# Substitutions in a minibinder against a bacterial multidrug DMT transporter permease

Target, the permease or possibly one domain of it: MAVIVKYVVERNGVEKMTSTSKKEADAYDKMLDVAEGLTDFISTSSLEIDDRLTEELALYLAQNSTSLQHILKGGKLKEPEEKEQKAPKAKKASKTTAEKEAA

Starting minibinder, 82 residues: SLMERRVSRDVEMIRRRLLRVLSREELRELPRALREVRRIVRRLYREAEDESRFGRIRPTLEIPFEAPGVVHVLRFTLGDGQ

Here is the predicted structure of the unmutated complex.
Amino acid sequence: MAVIVKYVVERNGVEKMTSTSKKEADAYDKMLDVAEGLTDFISTSSLEIDDRLTEELALYLAQNSTSLQHILKGGKLKEPEEKEQKAPKAKKASKTTAEKEAA
Amino acid sequence: SLMERRVSRDVEMIRRRLLRVLSREELRELPRALREVRRIVRRLYREAEDESRFGRIRPTLEIPFEAPGVVHVLRFTLGDGQ
Repeated sequence: MAVIVKYVVERNGVEKMTSTSKKEADAYDKMLDVAEGLTDFISTSSLEIDDRLTEELALYLAQNSTSLQHILKGGKLKEPEEKEQKAPKAKKASKTTAEKEAA
Repeated sequence: SLMERRVSRDVEMIRRRLLRVLSREELRELPRALREVRRIVRRLYREAEDESRFGRIRPTLEIPFEAPGVVHVLRFTLGDGQ
């Protein structure tokens, strides 16, 4: 009998990611908090951007926050595939097939 | 202890849910499954530092039960909030 422990990140009852690593799930959760803050921040601008695009942009910036912070300090954009994500992975949770949820 | 009370409460809740959904054949594995669940739940509370809470991202247990041709996986999320 192999009982597996997983960590599930949710927003509004929707599963956003699942990992066997608490550290990875915590990092993803924090990244989503940043994305929500960036969505609010972008919405304070005078730019006419629809809500979906704003959310997608905010998510991208949150997923790449290390590179973003470097740029904000006056640095130059580094290679896009560098491992700047010390916290979150942008992977969605693996699909869960035909499972009964006890929650 | 407070930790042991939380462990027992979580295990009992899982037991009640399993009793409602498991087949007769799967129920034969229940005592062994609950022993494993108790061991894991206790470990998780010990690792949670303040041992009374899991934080915002709570652990979810996946418990596999064999059925003919299929693995019947049941999921339980520990903790009831923060």

The target site comprises Met1, a strand from Ala2 to Arg11, and a largely charged helical face from Lys22 to Asp33. The binder's first strand pairs with the target strand, its second helix covers target Met1, Val3 and Val5, and the loop between them reaches target Asp29 and Asp33. All structures and binding effects here are model predictions, and experiments might show otherwise.

## 1. V21L/E29Q/I40L/R75W

In the binder's second helix, Glu29 touches target Met1 and Ile40 touches target Val3. Binder Val21 and Arg75 have no stable contacts. Our model estimates that these substitutions diminish binding, so the starting design remains the current lead. Binder Leu40 adds target Val5 and the pose shifts, but the contacts do not explain the loss.

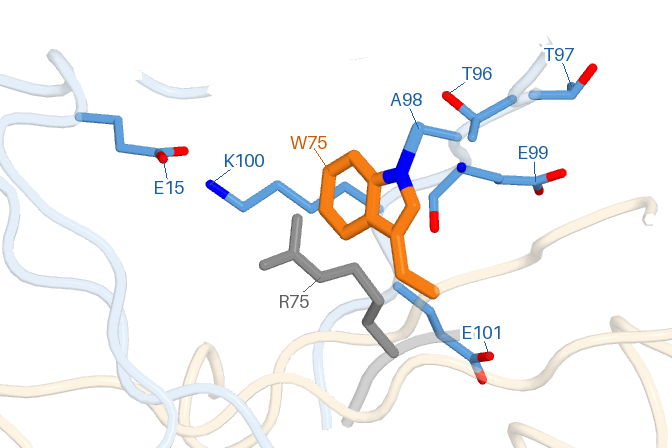
R75W, with the old side chain gray, the new one orange, and target Glu15 and Thr96 to Glu101 blue. The close-ups each come from a single predicted structure, whose polar contacts are dashed; the discussion ignores those that don't recur across predictions.

## 2. P59K/L61V/E62N/L74K

Along the binder's first strand, Pro59 rests on target Tyr7, Leu61 meets target Val3, and Glu62 forms a salt bridge with target Lys6. Binder Leu74 lies outside the interface. In silico, affinity declines relative to the current lead. Binder Asn62 loses the bridge and the shorter Val61 only grazes the target, and either could be responsible.

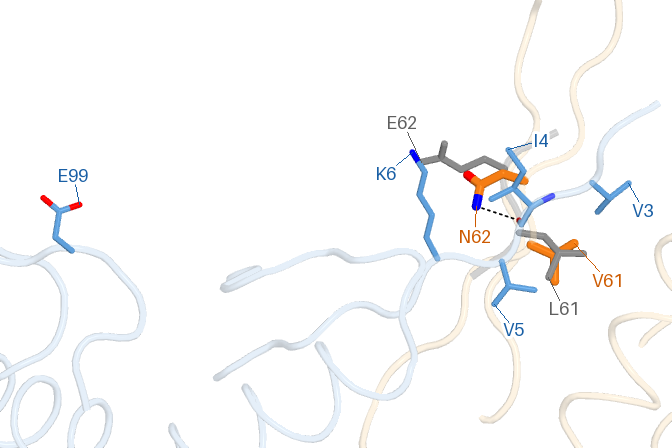
E62N and L61V with target Val3, Ile4, Val5 and Lys6.

## 3. R43E/E62D/L74R

Binder Arg43 brushes target Val5, while binder Glu62 both lies against target Lys6 and pairs with its charge. Binder Leu74 has no partner. The predicted effect on binding is unfavorable. Binder Asp62 keeps the salt bridge but not the packing, suggesting that length matters here, though the substitution is not isolated.

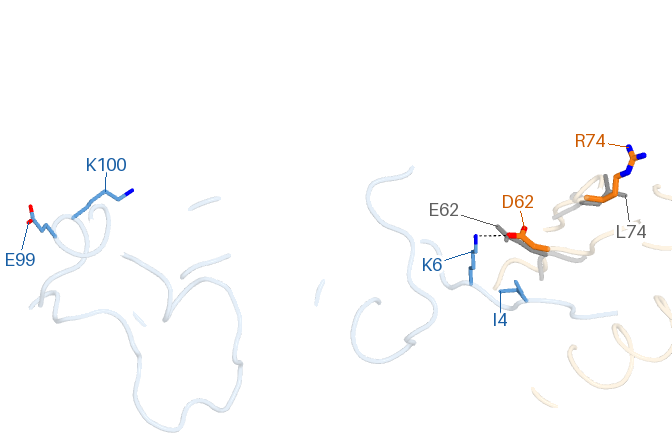
E62D and L74R with target Ile4, Lys6, Glu99 and Lys100.

## 4. R17E/S52E/F54W/T60I

Binder Thr60 shares a backbone hydrogen bond with target Lys6, and binder Phe54 skims target Lys22. The other two positions have no lasting contact. With these substitutions, the design is predicted to bind neither more tightly nor more weakly, and it is not kept. Binder Ile60 gains target Val8, but the pose moves and binder Phe65 leaves target Met1, perhaps cancelling the gain.

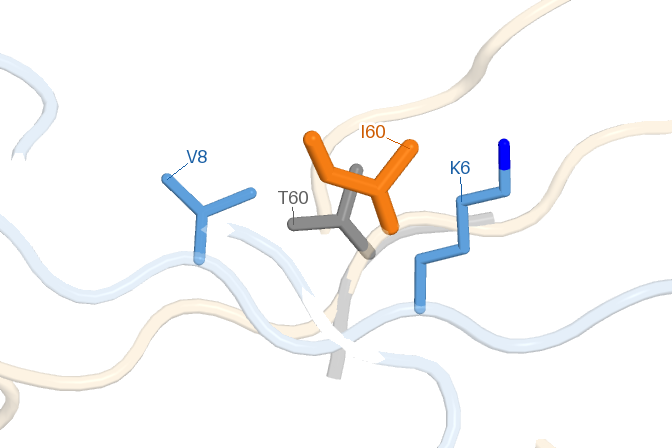
T60I with target Lys6 and Val8.

## 5. L44I/P59I/T60I

Binder Leu44, Pro59 and Thr60 meet target Val5, Tyr7 and the Lys6 backbone, respectively. For predicted binding, the set is beneficial, and it becomes the current lead. Those contacts persist, and binder Ile60 adds target Val8. Binder Glu51 and Arg53 gain salt bridges to target Lys22 and Asp29. Isoleucine favors strands and supplies the backbone NH that proline lacks, so a more regular pairing strand is a plausible reason.

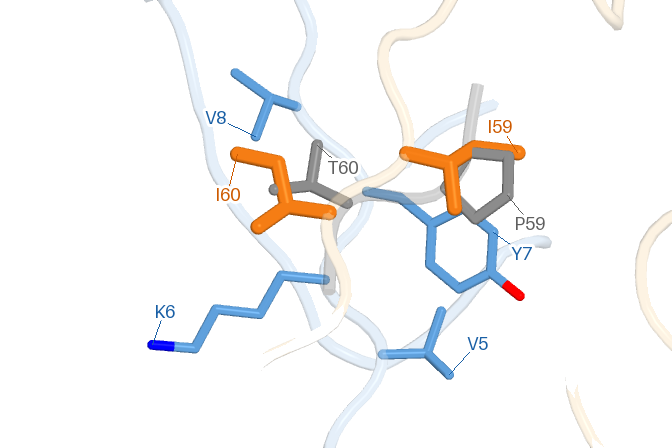
T60I and P59I with target Val5 to Val8.

## 6. E36V/I44L/I59P/I60T

Binder Glu36 contacts target Val3, and the three new isoleucines cover target Val5, Tyr7 and Val8. Between variant and current lead, the computed advantage goes to the lead by a wide margin. Binder Thr60 gives up target Val8, and binder Val36 hardly reaches target Val3. Undoing step 5 probably accounts for much of the loss.

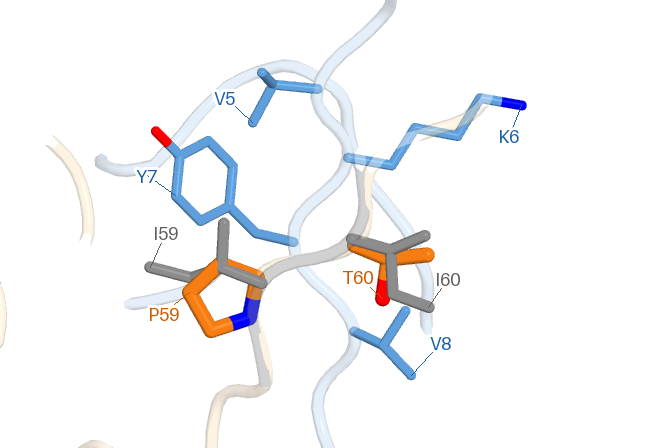
I60T and I59P with target Val5 to Val8.

## 7. A33L/I40F/E47A/E62I

Binder Ala33 and Ile40 sit against target Met1 and Val3. Binder Glu47 grazes target Lys22, and binder Glu62 pairs with target Lys6. Our model estimates sharply diminished binding. No reliable complex emerges, so crowding by the larger helix residues and loss of the charge pair remain conjectures.

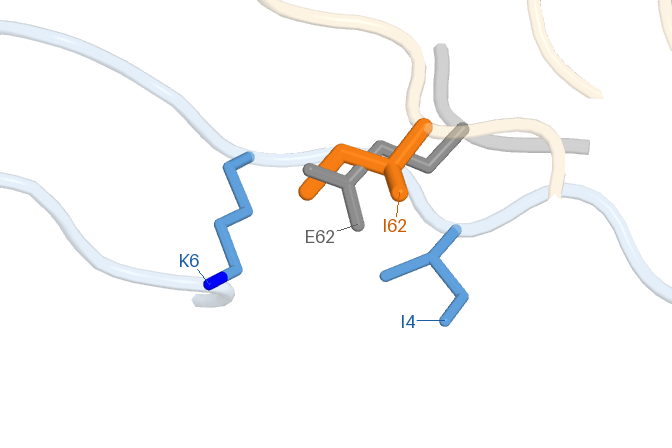
E62I with target Ile4 and Lys6.

## 8. E29L/A33L/R56L/P64A

Binder Glu29 and Ala33 touch target Met1, binder Arg56 bridges to target Asp29 and Asp33, and binder Pro64 rests on target Ala2. Computed affinity falls below the current lead's. Binder Ala64 gains a backbone hydrogen bond, but Leu56 cannot pair with the target's aspartates, which is the likeliest cost.

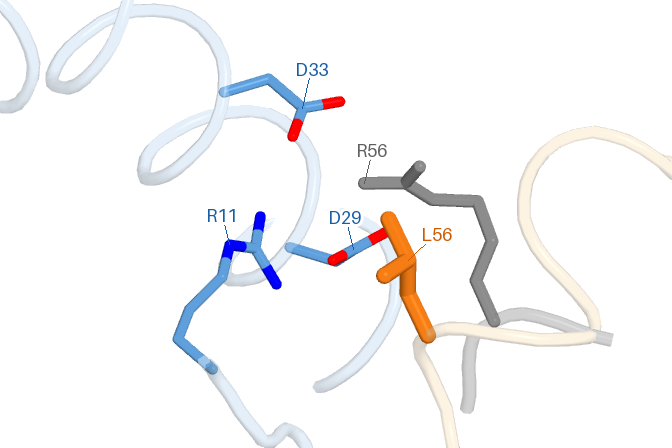
R56L with target Arg11, Asp29 and Asp33.

## 9. R58L/I59W/E62W/P64F

Binder Arg58 and Glu62 form salt bridges with target Glu10 and Lys6, while binder Ile59 and Pro64 cover target Tyr7 and Ala2. The model's call is strongly unfavorable. The binder cannot be placed with confidence, possibly because its strand loses both charge pairs while gaining bulky rings.

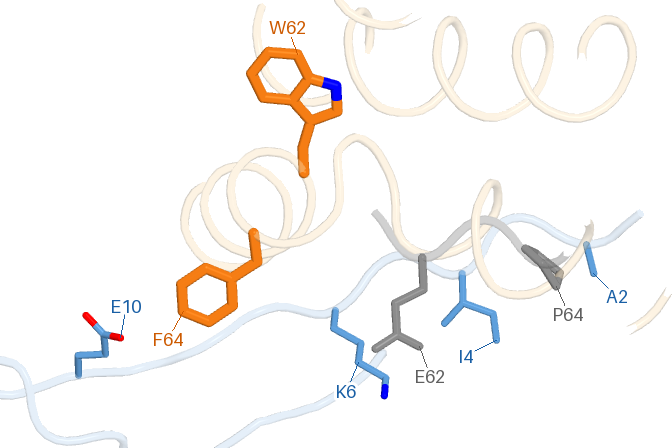
P64F and E62W laid onto the earlier design's pose, with target Ala2, Ile4, Lys6 and Glu10.

## 10. I40V/R58G/L61A

Binder Ile40 and Leu61 share target Val3, and the latter also reaches target Val5. Binder Arg58 lies along target Val8 and Glu10. Once trimmed, the design becomes a much weaker binder in the prediction. Binder Val40 holds its contact, but Gly58 retains only its backbone bond and Ala61 scarcely reaches the target. Lost side-chain contacts and a floppier strand probably both contribute.

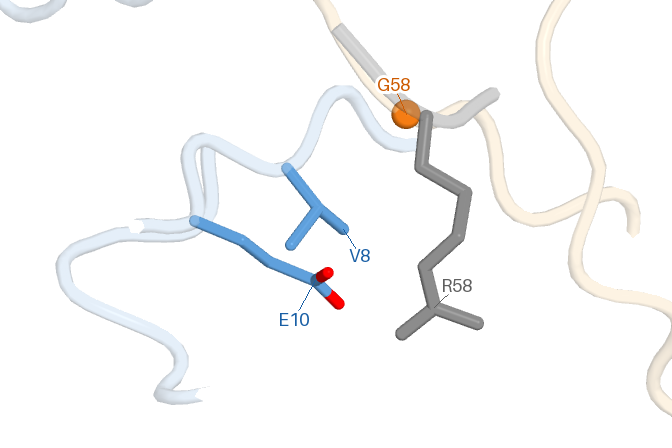
R58G with target Val8 and Glu10.

## 11. R32E/P64R/G79A

Binder Pro64 touches target Ala2, while binder Arg32 and Gly79 have no stable partners. As far as modelled binding goes, the set is neutral, and the current lead stays. Binder Glu32 reaches target Met1, and binder Arg64 bonds to the target Ala2 backbone and lies against target Ile4. Repulsion from target Lys6 and packing lost elsewhere may offset these gains.

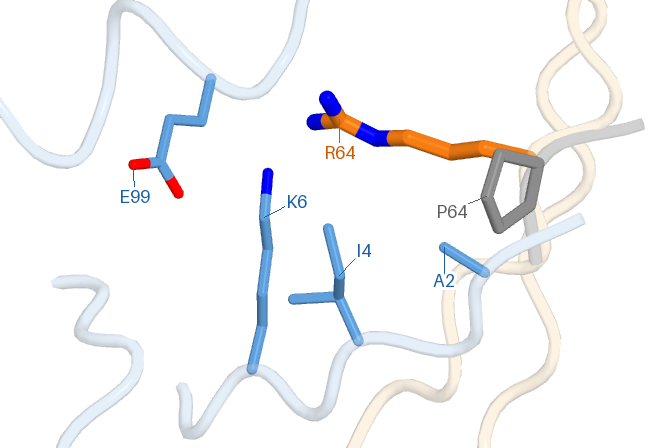
P64R with target Ala2, Ile4 and Lys6, the old binder laid onto the new pose.

## 12. E51K/I59T/I60R/E62N

Binder Glu51 and Glu62 pair with target Lys22 and Lys6, and the two isoleucines cover target Tyr7 and Val8. The predicted comparison heavily favors the current lead. There is no dependable pose to inspect, but placing positive charges near the target's lysines while removing hydrophobic surface is plausibly costly.

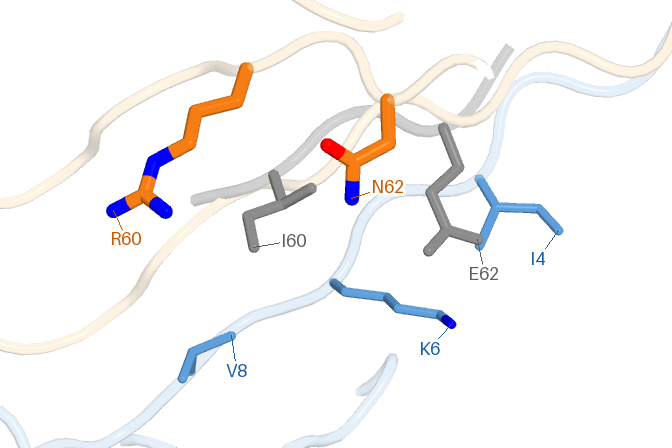
I60R and E62N laid onto the earlier design's pose, with target Ile4, Lys6 and Val8.

## 13. R53Y/I59Y/L61F/I63F

Binder Arg53 bridges to target Asp29 and Asp33, and the three strand residues together cover target Val3, Val5 and Tyr7. Our model estimates a large loss of binding. Binder Tyr53 trades both bridges for contact with target Asp26. The strand aromatics keep their partners, but binder Ile44 loses target Val5, which may reflect crowding.

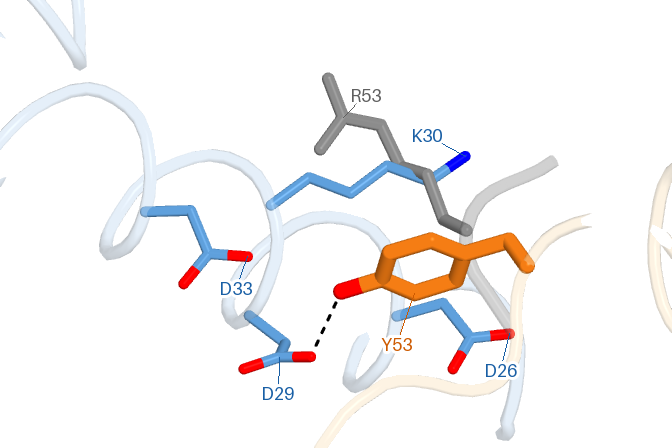
R53Y with target Asp26, Asp29, Lys30 and Asp33, the old binder laid onto the new pose.

## 14. E29L/E47Y/E62W/F65V

Binder Glu29 and Phe65 contact target Met1, binder Glu47 brushes target Lys22, and binder Glu62 pairs with target Lys6. In silico, affinity drops far below the current lead's. Binder Tyr47 gains packing and a hydrogen bond to target Asp26. This apparently cannot repay the lost contacts with target Met1 and the lost bridges to target Lys6 and Lys22.

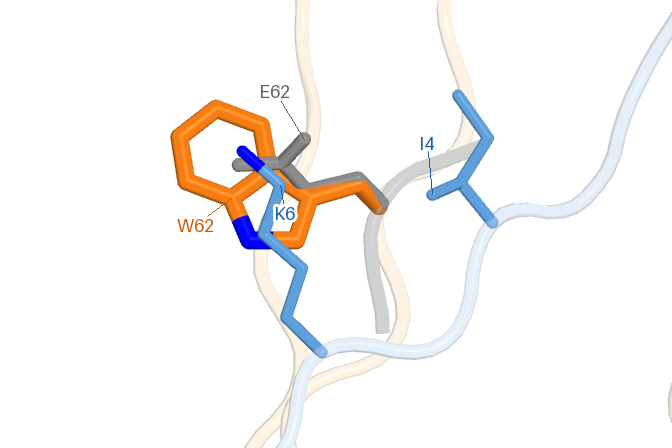
E62W with target Ile4 and Lys6, the old binder laid onto the new pose.

## 15. E29R/A33P/I59M

Binder Glu29 and Ala33 meet target Met1, and binder Ile59 meets target Tyr7. The computed verdict is strongly unfavorable. Binder Met59 keeps its partner, but packing around target Met1 largely disappears, perhaps because proline distorts the binder's second helix.

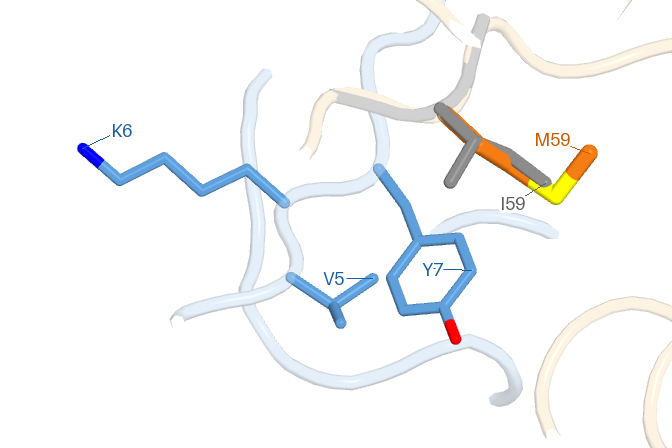
I59M with target Val5, Lys6 and Tyr7.

## 16. R32E/E36V/P64R/V70N

Binder Glu36 and Pro64 rest on target Val3 and Ala2, while binder Arg32 and Val70 make no lasting contact. With these substitutions, the design becomes a tighter predicted binder and takes over as the current lead. Binder Val36 covers target Met1 and Val3, and binder Arg64 again engages target Ala2 and Ile4. Since R32E/P64R was part of a neutral set in step 11, the better hydrophobic match at 36 is a likely contributor. It is not separated from V70N, which stays outside the interface.

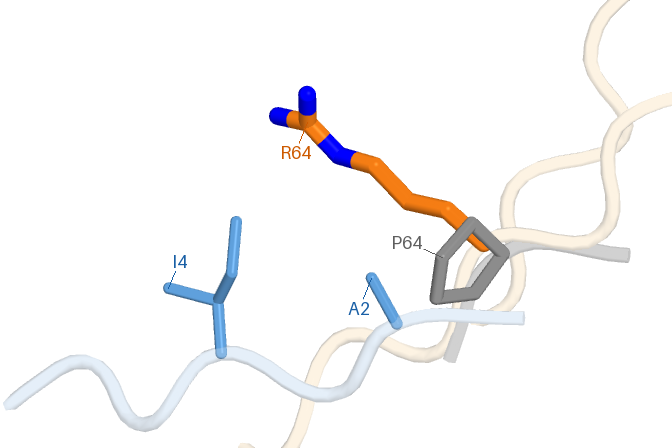
P64R with target Ala2 and Ile4.

## 17. E29I/E32Y/V36I/I59Q

Binder Glu29 and Glu32 graze target Met1, binder Val36 spans target Met1 and Val3, and binder Ile59 meets target Tyr7. For expected binding, the set is highly detrimental. Binder Ile36 loses target Val3, and binder Arg64 loses target Ile4. Binder Gln59 still touches the tyrosine, but a polar side chain probably suits it less well.

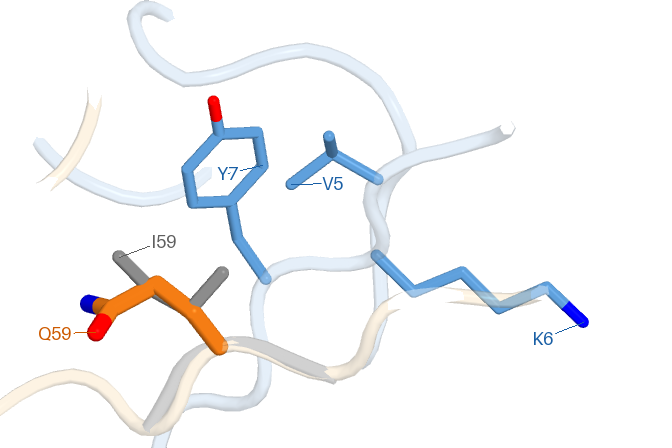
I59Q with target Val5, Lys6 and Tyr7.

## 18. A33F/R53I/I57V/R58F

Binder Ala33 touches target Met1, and binder Ile57 nestles between the target's strand and helix. Binder Arg53 pairs with target Asp29 and Asp33, and binder Arg58 with target Glu10. The modelled advantage lies with the current lead, and it is large. Binder Phe33 widens its contacts, but both arginines' salt bridges vanish and Val57 fills less of the groove, probably outweighing that gain.

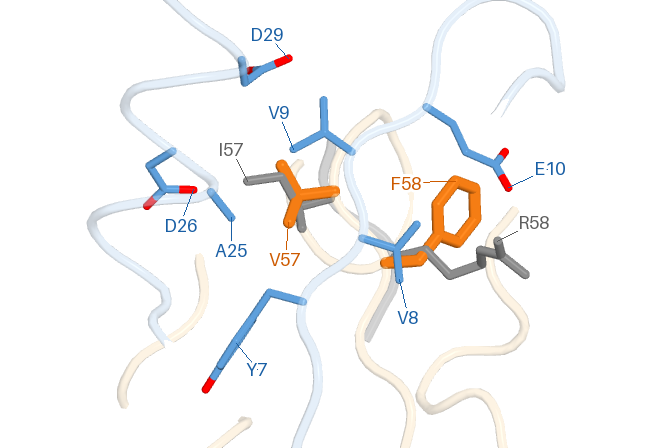
I57V and R58F with target Tyr7 to Glu10, Ala25, Asp26 and Asp29.

## 19. E32Y/A33K/I57F/R58V

Binder Glu32 and Ala33 border target Met1, binder Ile57 fills the groove, and binder Arg58 pairs with target Glu10. Our model estimates diminished binding. Binder Phe57 loses target Tyr7, Val8 and Asp29, suggesting a poorer fit, and binder Val58 cannot form the salt bridge.

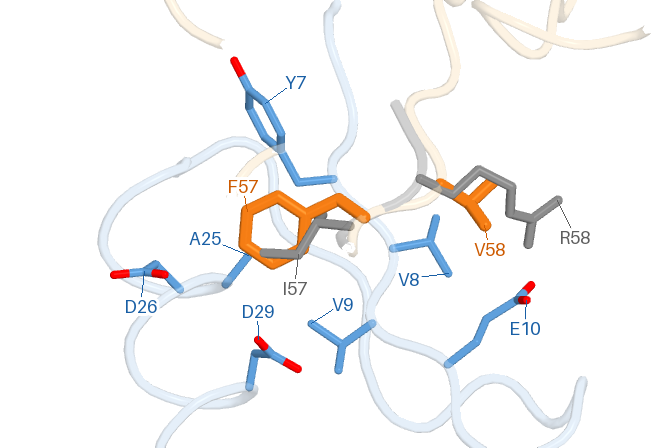
I57F and R58V with target Tyr7 to Glu10, Ala25, Asp26 and Asp29.

## Final design

The best design comes from step 16 and carries R32E/E36V/L44I/P59I/T60I/P64R/V70N. It is predicted to bind far better than the starting design, with a confidently modelled interface.

Final sequence: SLMERRVSRDVEMIRRRLLRVLSREELRELPEALRVVRRIVRRIYREAEDESRFGRIRIILEIRFEAPGNVHVLRFTLGDGQ

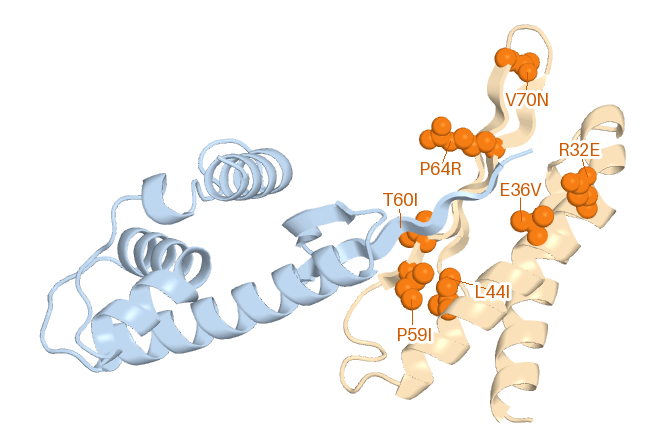
The final complex, with the target pale blue, the binder pale orange and the substituted side chains as orange spheres.

## What the target wants from a binder

The predictions favor a binder strand, positions 58 to 64, that pairs with the backbone of target Ala2, Ile4, Lys6 and Val8. Isoleucines at binder positions 59 and 60 suit target Tyr7 and Val8, and another at 57 fits the groove. Target Met1, Val3 and Val5 are best covered by the binder's aliphatic Ala33, Val36, Ile40, Ile44, Leu61 and Ile63, together with its Phe65.

Around this core, the predictions favor complementary charges: binder arginines at 53 and 56 for target Asp29 and Asp33, arginine at 58 for target Glu10, and glutamates at 51 and 62 for target Lys22 and Lys6.

Because the substitutions come in groups, these individual preferences are inferences. The predictions disfavor sets that remove those salt bridges, shrink binder Leu61, load the pairing strand with aromatics, or introduce glycine at 58 or proline at 33 or 59.